# Nanobody variants against a short-chain dehydrogenase/reductase

The target is a short-chain dehydrogenase/reductase from the Terrabacteria group, possibly just one domain of it.

Target sequence: MTKTILITGTSSGLGKGTARLFAHEGWNVVATMRRPEEERDLVQLPNVLVTRLDVQDRVSIVSAIEAAIARFERIDAVFKVVRRQ

Starting nanobody, numbered sequentially along the chain: QVQLVESGGGLVQAGGSLRLSCAASGRTFSLEEMGWFRQAPGKEREFVAAIRLSDGSTYYADSVKGRFTISRDNAKNTVYLQMNSLKPEDTAVYYCAAGQTGSPSPFANQYAYWGQGTQVTVSS

Computed backbone of the complex, before any changes:
Amino acid sequence: MTKTILITGTSSGLGKGTARLFAHEGWNVVATMRRPEEERDLVQLPNVLVTRLDVQDRVSIVSAIEAAIARFERIDAVFKVVRRQ
Amino acid sequence: QVQLVESGGGLVQAGGSLRLSCAASGRTFSLEEMGWFRQAPGKEREFVAAIRLSDGSTYYADSVKGRFTISRDNAKNTVYLQMNSLKPEDTAVYYCAAGQTGSPSPFANQYAYWGQGTQVTVSS
């Protein structure tokens, strides 16, 4: 069974790199970000689902989890990436 | 949870037309795009058309441009695929797909929700 990881903050930097790494290592990846419509690279990876998640919007959190389960049937790990600015 | 149900498939002669429907139910307010993919026996699933639900922007595979039209009915959470000038090469199972990216994609992996498919057969 292929494992699934949900990663926050994947639009750039560490989060994007982590998403690529797990996808390369054979995980299913739920790559979440505030503005998924702007993402052009991760959407091309066959085992990556890009979806909206805004930590201040509980509906978006629920919707991201539901989409992850619908697409990959399971979530085995969550990796929270916090941007420092 | 979102469920997608396709309808409107069938047998049609080359040159004919069919209209497919896909009704979405459940937590549909989270959906940002819907589209159609198709899969012929022994072939990979391929993109047909997609529509962004927020503004109605449409996207088509080159193989169907000018012949197929995707449209929507916001009141019913339903999208349609009008297929005109059908060719035997259009024979496939047609799948409805829905996602929450906000940027309709030709890549099937970006759609979280899928229907069970409807058969379209175009005879020569």
């Amino acid at each position: 069974m292929t494992k699934t990881i949900l990663i926050t903050g994947t639009s750039s930097g560490l989060g994007k790199g982590t998403a690529r790494l797990f996808a390369h290592e054979g995980w299913n990846v739920v790559a979440t970000m505030r503005r998924p419509e702007e993402e052009r690279d991760l959407v091309q990876l066959p085992n990556v689902l890009v979806t909206r998640l805004d930590v201040q919007d509980r509906v978006s959190i629920v919707s991201a989890i539901e989409a992850a389960i619908a697409r990959f049937e399971r979530i085995d790990a969550v990796f929270k990436v916090v941007r420092r600015q | 949870q979102v469920q997608l149900v396709e309808s409107g498939g069938g047998l049609v002669q080359a040159g004919g037309s069919l209209r497919l429907s896909c009704a979405a139910s459940g937590r549909t307010f989270s959906l940002e795009e819907m589209g159609w993919f198709r899969q012929a026996p022994g072939k990979e699933r391929e993109f047909v058309a997609a529509i962004r639900l927020s503004d109605g922007s449409t996207y088509y595979a080159d193989s169907v441009k000018g012949r197929f039209t995707i449209s929507r009915d916001n009141a019913k959470n339903t999208v349609y695929l009008q297929m005109n000038s059908l060719k035997p090469e259009d024979t496939a199972v047609y799948y409805c797909a829905a996602g929450q990216t906000g940027s309709p994609s030709p890549f099937a992996n970006q759609y979280a929700y899928w229907g069970q498919g409807t058969q379209v057969t175009v005879s020569s």

All structures and binding effects here are computed, not measured.

## 1. Q100T

The predicted verdict on Q100T is a greatly impaired binder. In CDR3, Gln100 hydrogen-bonds to target Thr51 and the Ser63 backbone and packs against Ala67. With the shorter threonine, no reliable complex emerges, so the starting design may depend on glutamine's reach. It remains the current lead.

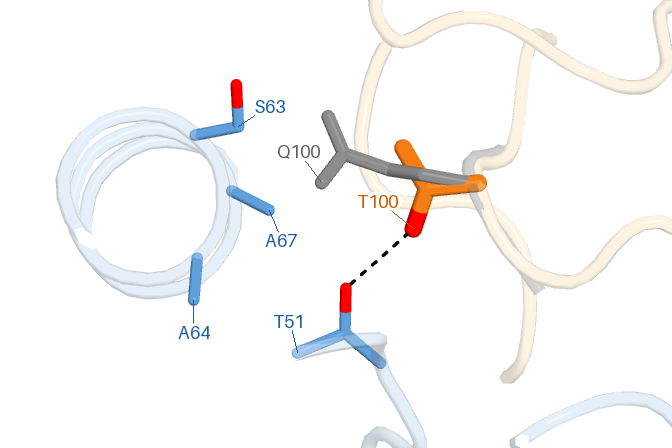
Q100T by target Thr51, Ser63 and Ala67, with the old side chain gray, the new one orange and target residues blue. In every panel, a dashed line is a polar contact in that particular model; the description keeps to bonds found in a majority of the models.

## 2. F107P

Should F107P be adopted, the target is predicted to be held far more tightly. Phe107 in CDR3 packs against target Gln44, whereas proline only grazes Val43 and Gln44. Elsewhere, binder Ser30 gains a hydrogen bond to target Ser63, and binder Thr101 gains packing on target Val50. Proline restricts backbone motion, so the benefit may come from shaping the loop. This variant becomes the current lead.

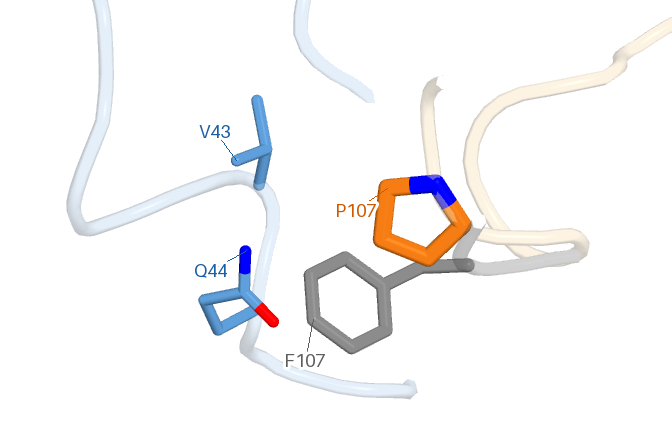
F107P beside target Val43 and Gln44.

## 3. Y113F

In the model, Y113F leaves the complex about as stable as before. Removing this CDR3 hydroxyl costs a hydrogen bond to the target's Ala67 backbone, but the ring still covers Ala67 and Ala70 and adds Glu66. Binder Gln1 loses its backbone bond to Glu66. The ring seems to matter more than the hydroxyl. The edit is not kept.

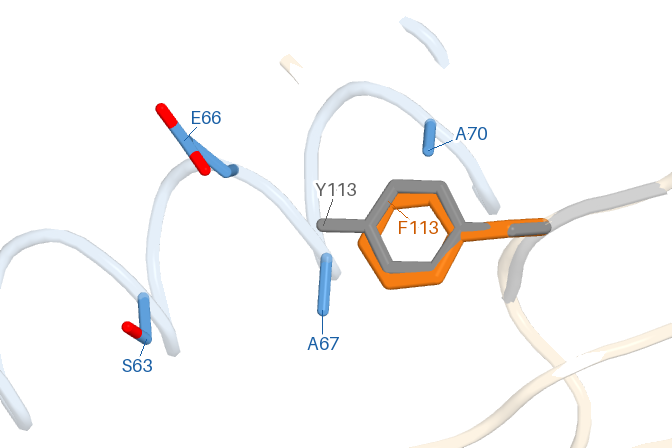
Y113F against target Glu66, Ala67 and Ala70.

## 4. T101L+N109M+Q110F

The short version for T101L+N109M+Q110F: likely much worse binding. In the current lead, all three CDR3 residues hydrogen-bond to target backbone: Thr101 to Glu37 and Val50, Asn109 to Val43, Leu45 and Val48, and Gln110 to Val43, Val48 and Val50. The variant has no dependable pose. Its nonpolar side chains cannot make such bonds, a plausible cause, though no single edit can be blamed. The current lead stands.

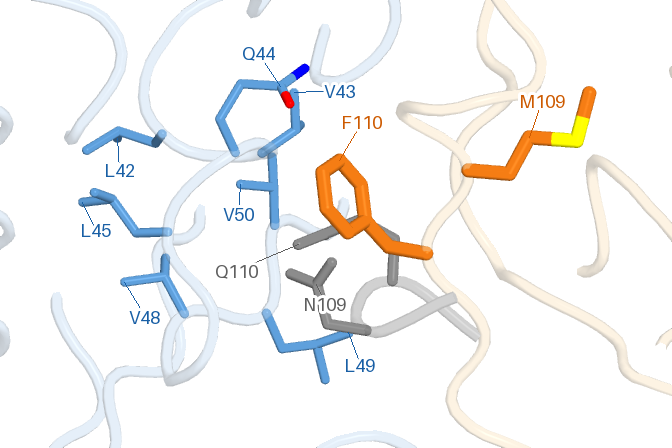
N109M and Q110F overlaid on the earlier pose, near target Val43, Leu45, Val48 and Val50.

## 5. T101F+P107E+N109M

T101F+P107E+N109M is expected to weaken binding greatly. Binder Phe101 packs on target Pro36, Glu37, Val43 and Val50, while Glu107 hardly reaches Val43. Met109 trades three hydrogen bonds to target backbone for packing on Asn47, Val48, Arg71 and Phe72, and neighbouring Gln110 loses its bond to Val43. The added packing apparently cannot offset the lost bonds, the lost proline or both. The variant is dropped.

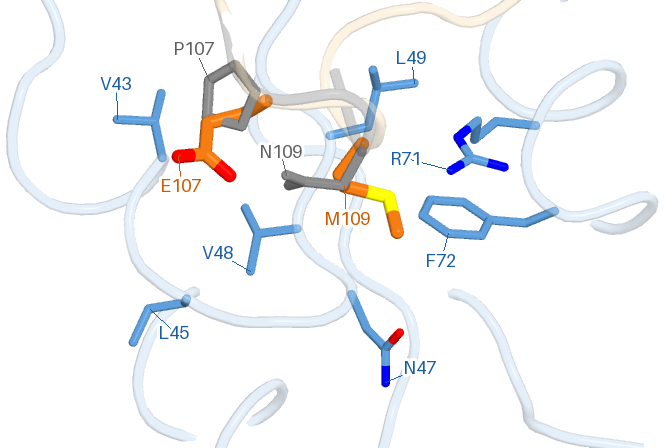
N109M and P107E with target Val43, Asn47, Val48, Arg71 and Phe72.

## 6. S30M+T101L

Adding S30M+T101L should make predicted binding much weaker. In CDR1, Met30 replaces a hydrogen bond to target Ser63 with packing. Binder Leu101 touches target Pro36 and Val43 but loses threonine's hold on Val50 and the backbone bond to Glu37. Since leucine has the same backbone groups, this suggests a shifted loop in this combination. Neither edit is kept.

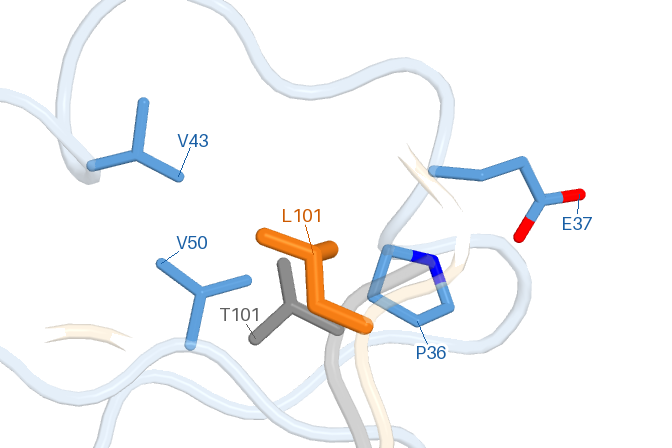
T101L among target Pro36, Glu37, Val43 and Val50.

## 7. Q100T

The computed verdict on Q100T, now alongside Pro107, is a roughly equivalent binder. Thr100 keeps the hydrogen bond to target Thr51 but gives up Ser63, as does binder Ser30. The edit that was so costly in the starting design is tolerated here, perhaps because proline steadies CDR3. The current lead is unchanged.

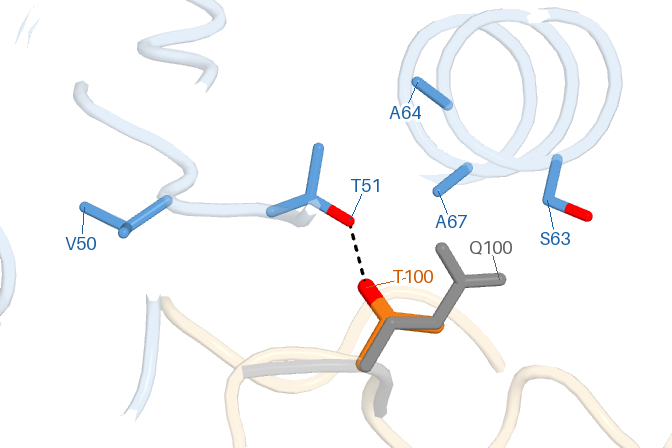
Q100T near target Thr51 and Ser63.

## 8. P104A+N109D

With P104A+N109D, the target is predicted to be held more weakly. In CDR3, Pro104 only brushes target Arg40, and alanine makes no lasting contact. Asp109 gains a salt bridge with target Arg71 but loses the bonds to the Val43, Leu45 and Val48 backbone. Unlike asparagine, aspartate cannot donate hydrogen bonds to carbonyls, which may explain the decline, although removing proline could also loosen the loop. The variant is set aside.

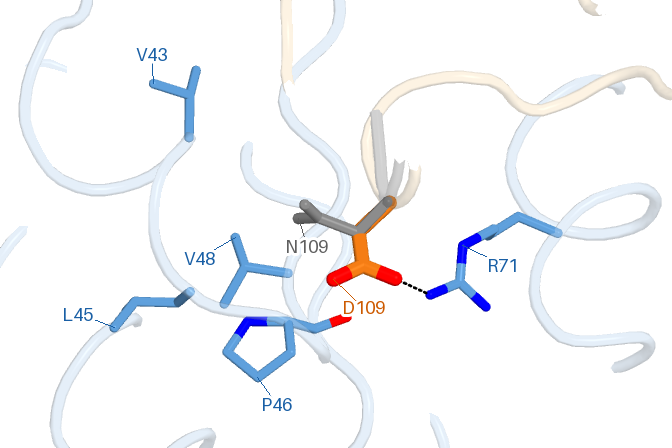
N109D with target Val43, Leu45, Val48 and Arg71.

## 9. S30M+Q100T+Y113F

S30M+Q100T+Y113F stabilizes the modelled complex. Binder Met30 packs on target Ser63 and Ala67, Thr100 keeps its bond to Thr51, and Phe113 covers Glu66, Ala67 and Ala70. Framework Val2 gains a backbone bond to target Glu66. Q100T and Y113F were each neutral on the same design, so the gain may reflect methionine's packing on the helix or the edits working together. All three enter the current lead.

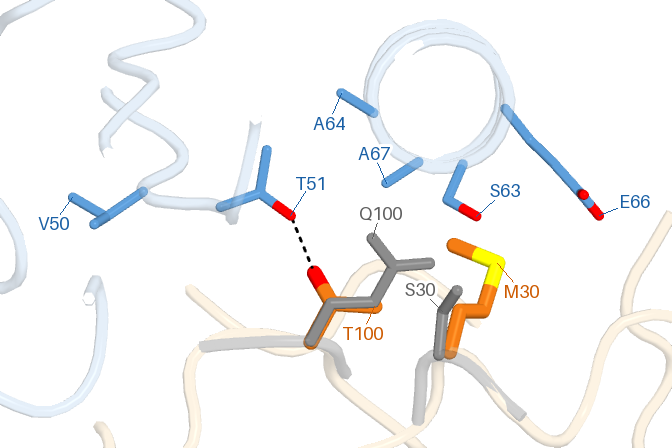
Q100T and S30M near target Thr51, Ser63 and Ala67.

## 10. T101K+Q110Y+F113G

For T101K+Q110Y+F113G, the forecast is much worse binding. No trustworthy pose is found. Binder Lys101 would put a charge beside target Pro36 and Val50, Tyr110 lacks the amide that bonds to target backbone, and Gly113 removes the ring from the target's helix. Any of these could be responsible, and none is carried forward.

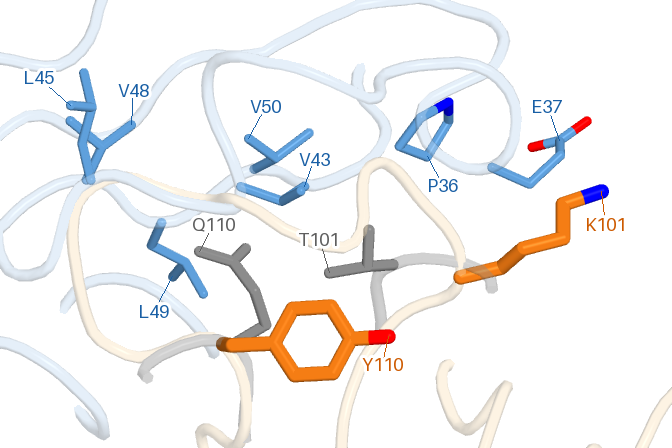
Q110Y and T101K overlaid on the earlier pose, near target Pro36, Val43, Val48 and Val50.

## 11. F29L+T100N+N109Y

F29L+T100N+N109Y is expected to weaken binding sharply. In CDR1, Leu29 loses phenylalanine's contact with target Val59, while binder Asn100 preserves the bond to Thr51. Tyr109 lies along target Gln44, Leu45 and Pro46, exchanging backbone bonds at Val43 and Leu45 for one at Gln44. The changes at 29 and 109 look the likelier causes, but are not separated. The current lead stays.

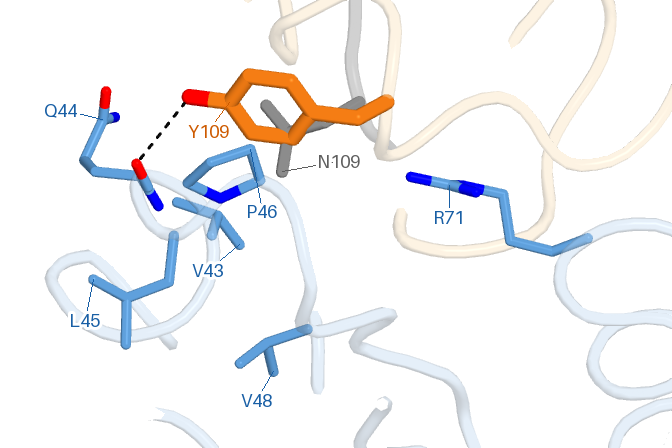
N109Y beside target Val43, Gln44, Leu45 and Pro46.

## 12. E32D+T101L

Adding E32D+T101L should tighten predicted binding. CDR1 position 32 has no steady target contact with either residue. Binder Leu101 loses threonine's hydrogen bond to target Val50 but packs on Pro36, Val43 and Val50, a nonpolar patch suited to leucine. Unlike in variant 6, the backbone bond to Glu37 survives, and binder Ala112 gains target Leu49. Leucine seems to fit in this setting, though an indirect effect of Asp32 remains possible. Both edits join the current lead.

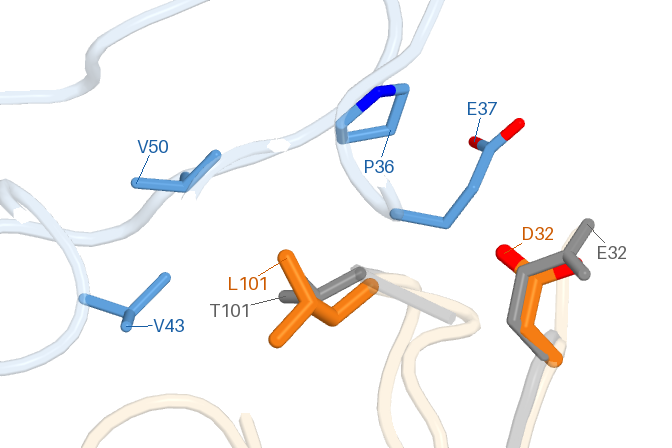
T101L and E32D, with target Pro36, Glu37, Val43 and Val50.

## 13. L101K+S103N

The predicted verdict on L101K+S103N is an impaired binder. Binder Lys101 leaves the nonpolar patch and sits against target Arg52, where the like charges probably repel. Asn103 in CDR3 loses serine's contact with target Glu37. The backbone bond to Glu37 passes to binder Gly102, and Gln110 loses its bond to target Val43, suggesting that the loop slips. The variant is dropped.

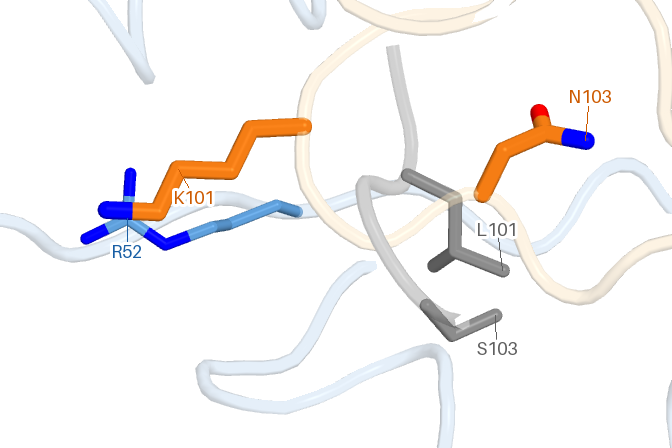
L101K and S103N near target Arg52, with the old binder overlaid on the new pose.

## 14. Q110L+A112Y

Should Q110L+A112Y be adopted, the modelled hold on the target becomes far weaker. The variant yields no credible complex. Leucine cannot reproduce binder Gln110's bonds to target Val43, Val48 and Val50, and tyrosine may be too large where CDR3 Ala112 sits against target Leu49 and Ala67. The current lead stands.

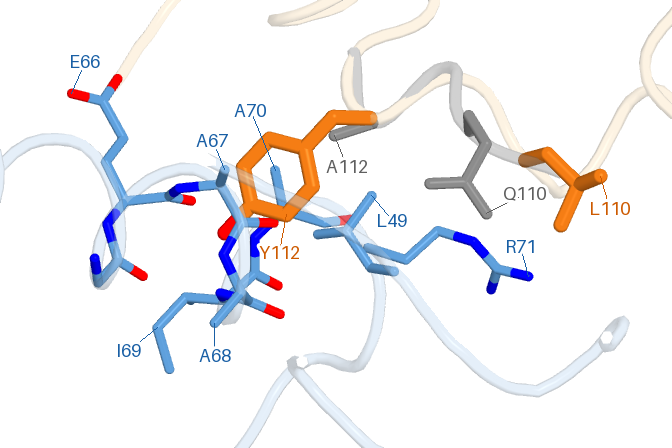
Q110L and A112Y overlaid on the earlier pose, with target Leu49, Ala67 and Ala70.

## 15. G102S+S103T+N109D

G102S+S103T+N109D strongly destabilizes the predicted complex, leaving its geometry uncertain. In the current lead, Gly102 skims target Glu37 and Ser103 packs against it, so larger residues might crowd or bend this part of CDR3. Asp109 again removes the donor that bonds to target backbone. The shares of blame are unknown, and no edit is kept.

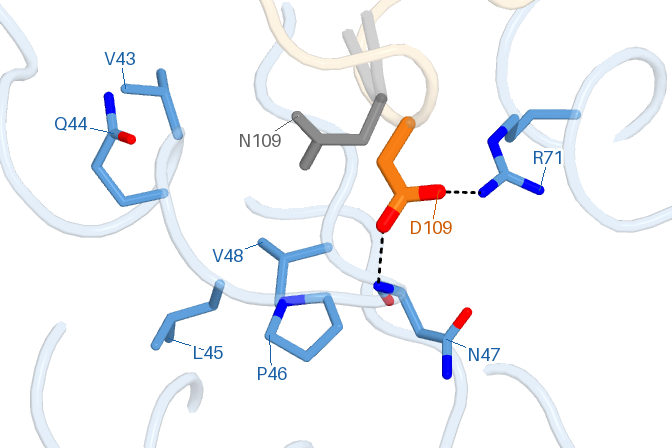
N109D near target Val43, Leu45, Pro46 and Arg71.

## 16. L101V+P107R

The short version for L101V+P107R: likely far worse binding. The shorter binder Val101 touches target Pro36 and Glu37 but loses Val43, Val50 and the Glu37 backbone bond. Arg107 packs on target Gln44 in place of Val43. Binder Asn109 regains a bond to target Val48 but loses Arg71, while Gln110 loses its bond to Val43. Reduced reach and a looser loop may both contribute. The variant is set aside.

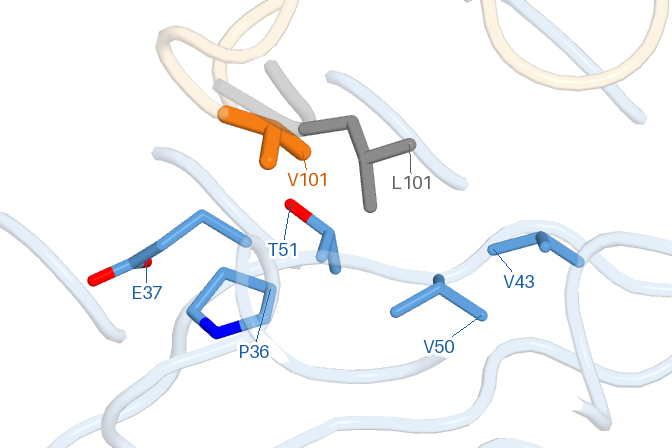
L101V with target Pro36, Glu37, Val43 and Val50.

## 17. N109G+Q110I+A112L

N109G+Q110I+A112L is expected to weaken binding severely. No pose can be relied on. The binder loses both amides that grip target backbone between Val43 and Val50, and Leu112 adds bulk by target Leu49 and Ala67. The amides are a likely cause, though crowding may add to it. The current lead is retained.

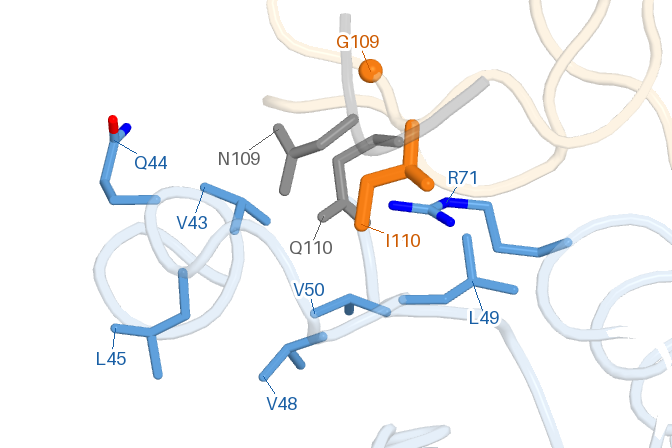
Q110I and N109G overlaid on the earlier pose, near target Val43, Leu45, Val48 and Val50.

## 18. L101K+Q110L

Adding L101K+Q110L should make predicted binding far weaker. The model again fails to place the binder with confidence. Lysine puts a charge where binder Leu101 meets target Pro36, Val43 and Val50, and Leu110 cannot make glutamine's hydrogen bonds. L101K+S103N did less harm, which hints that losing Gln110 matters. Neither edit is kept.

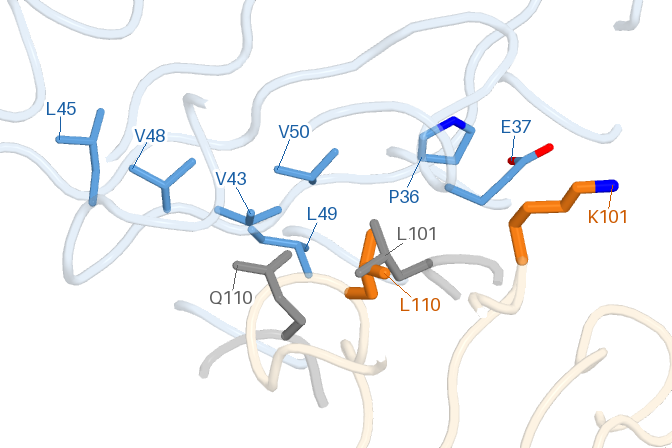
Q110L and L101K near target Pro36, Val43, Val48 and Val50.

## The final design and what the target favors

The best design is variant 12, carrying S30M+E32D+Q100T+T101L+F107P+Y113F. It is predicted to bind far better than the start, with a confidently modelled interface.

Final sequence: QVQLVESGGGLVQAGGSLRLSCAASGRTFMLDEMGWFRQAPGKEREFVAAIRLSDGSTYYADSVKGRFTISRDNAKNTVYLQMNSLKPEDTAVYYCAAGTLGSPSPPANQYAFWGQGTQVTVSS

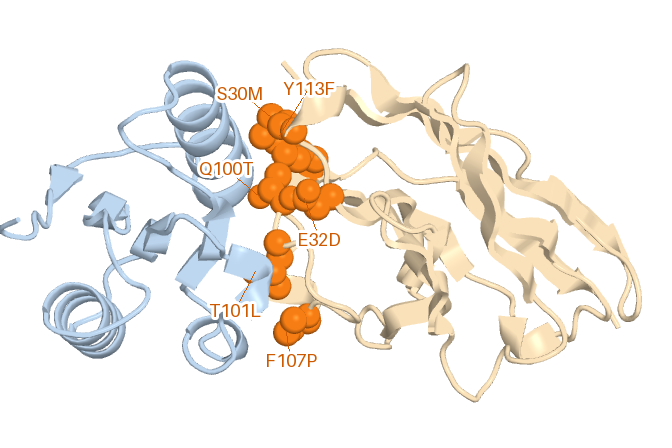
The final complex, with the target pale blue, the binder pale orange and side chains that differ from the start as orange spheres.

The predictions favor an interface carried mainly by CDR3. Binder Asn109 and Gln110 supply amides to the target's backbone at Val43, Leu45, Val48 and Val50. Every variant replacing either fares worse, though each also carries other edits. Proline at 107 gives the only gain traceable to a single edit, probably through loop shape.

Around that core, the predictions favor leucine at binder position 101 for target Pro36, Val43 and Val50, provided its backbone bond to Glu37 survives. Position 100 suits a polar side chain that bonds to target Thr51. Against the target's helix from Val59 to Ala70, the favored binder residues are Phe29, Met30, a small Ala112 and an aromatic ring at 113, with Arg27 forming a salt bridge to target Glu66.

The predictions argue against trading the two amides for nonpolar, aromatic or acidic groups, placing a positive charge at 101 near target Arg52, removing Pro107 and, less certainly, enlarging 112. Context matters too: Q100T, S30M and T101L each appear in a much poorer variant before becoming part of the best design.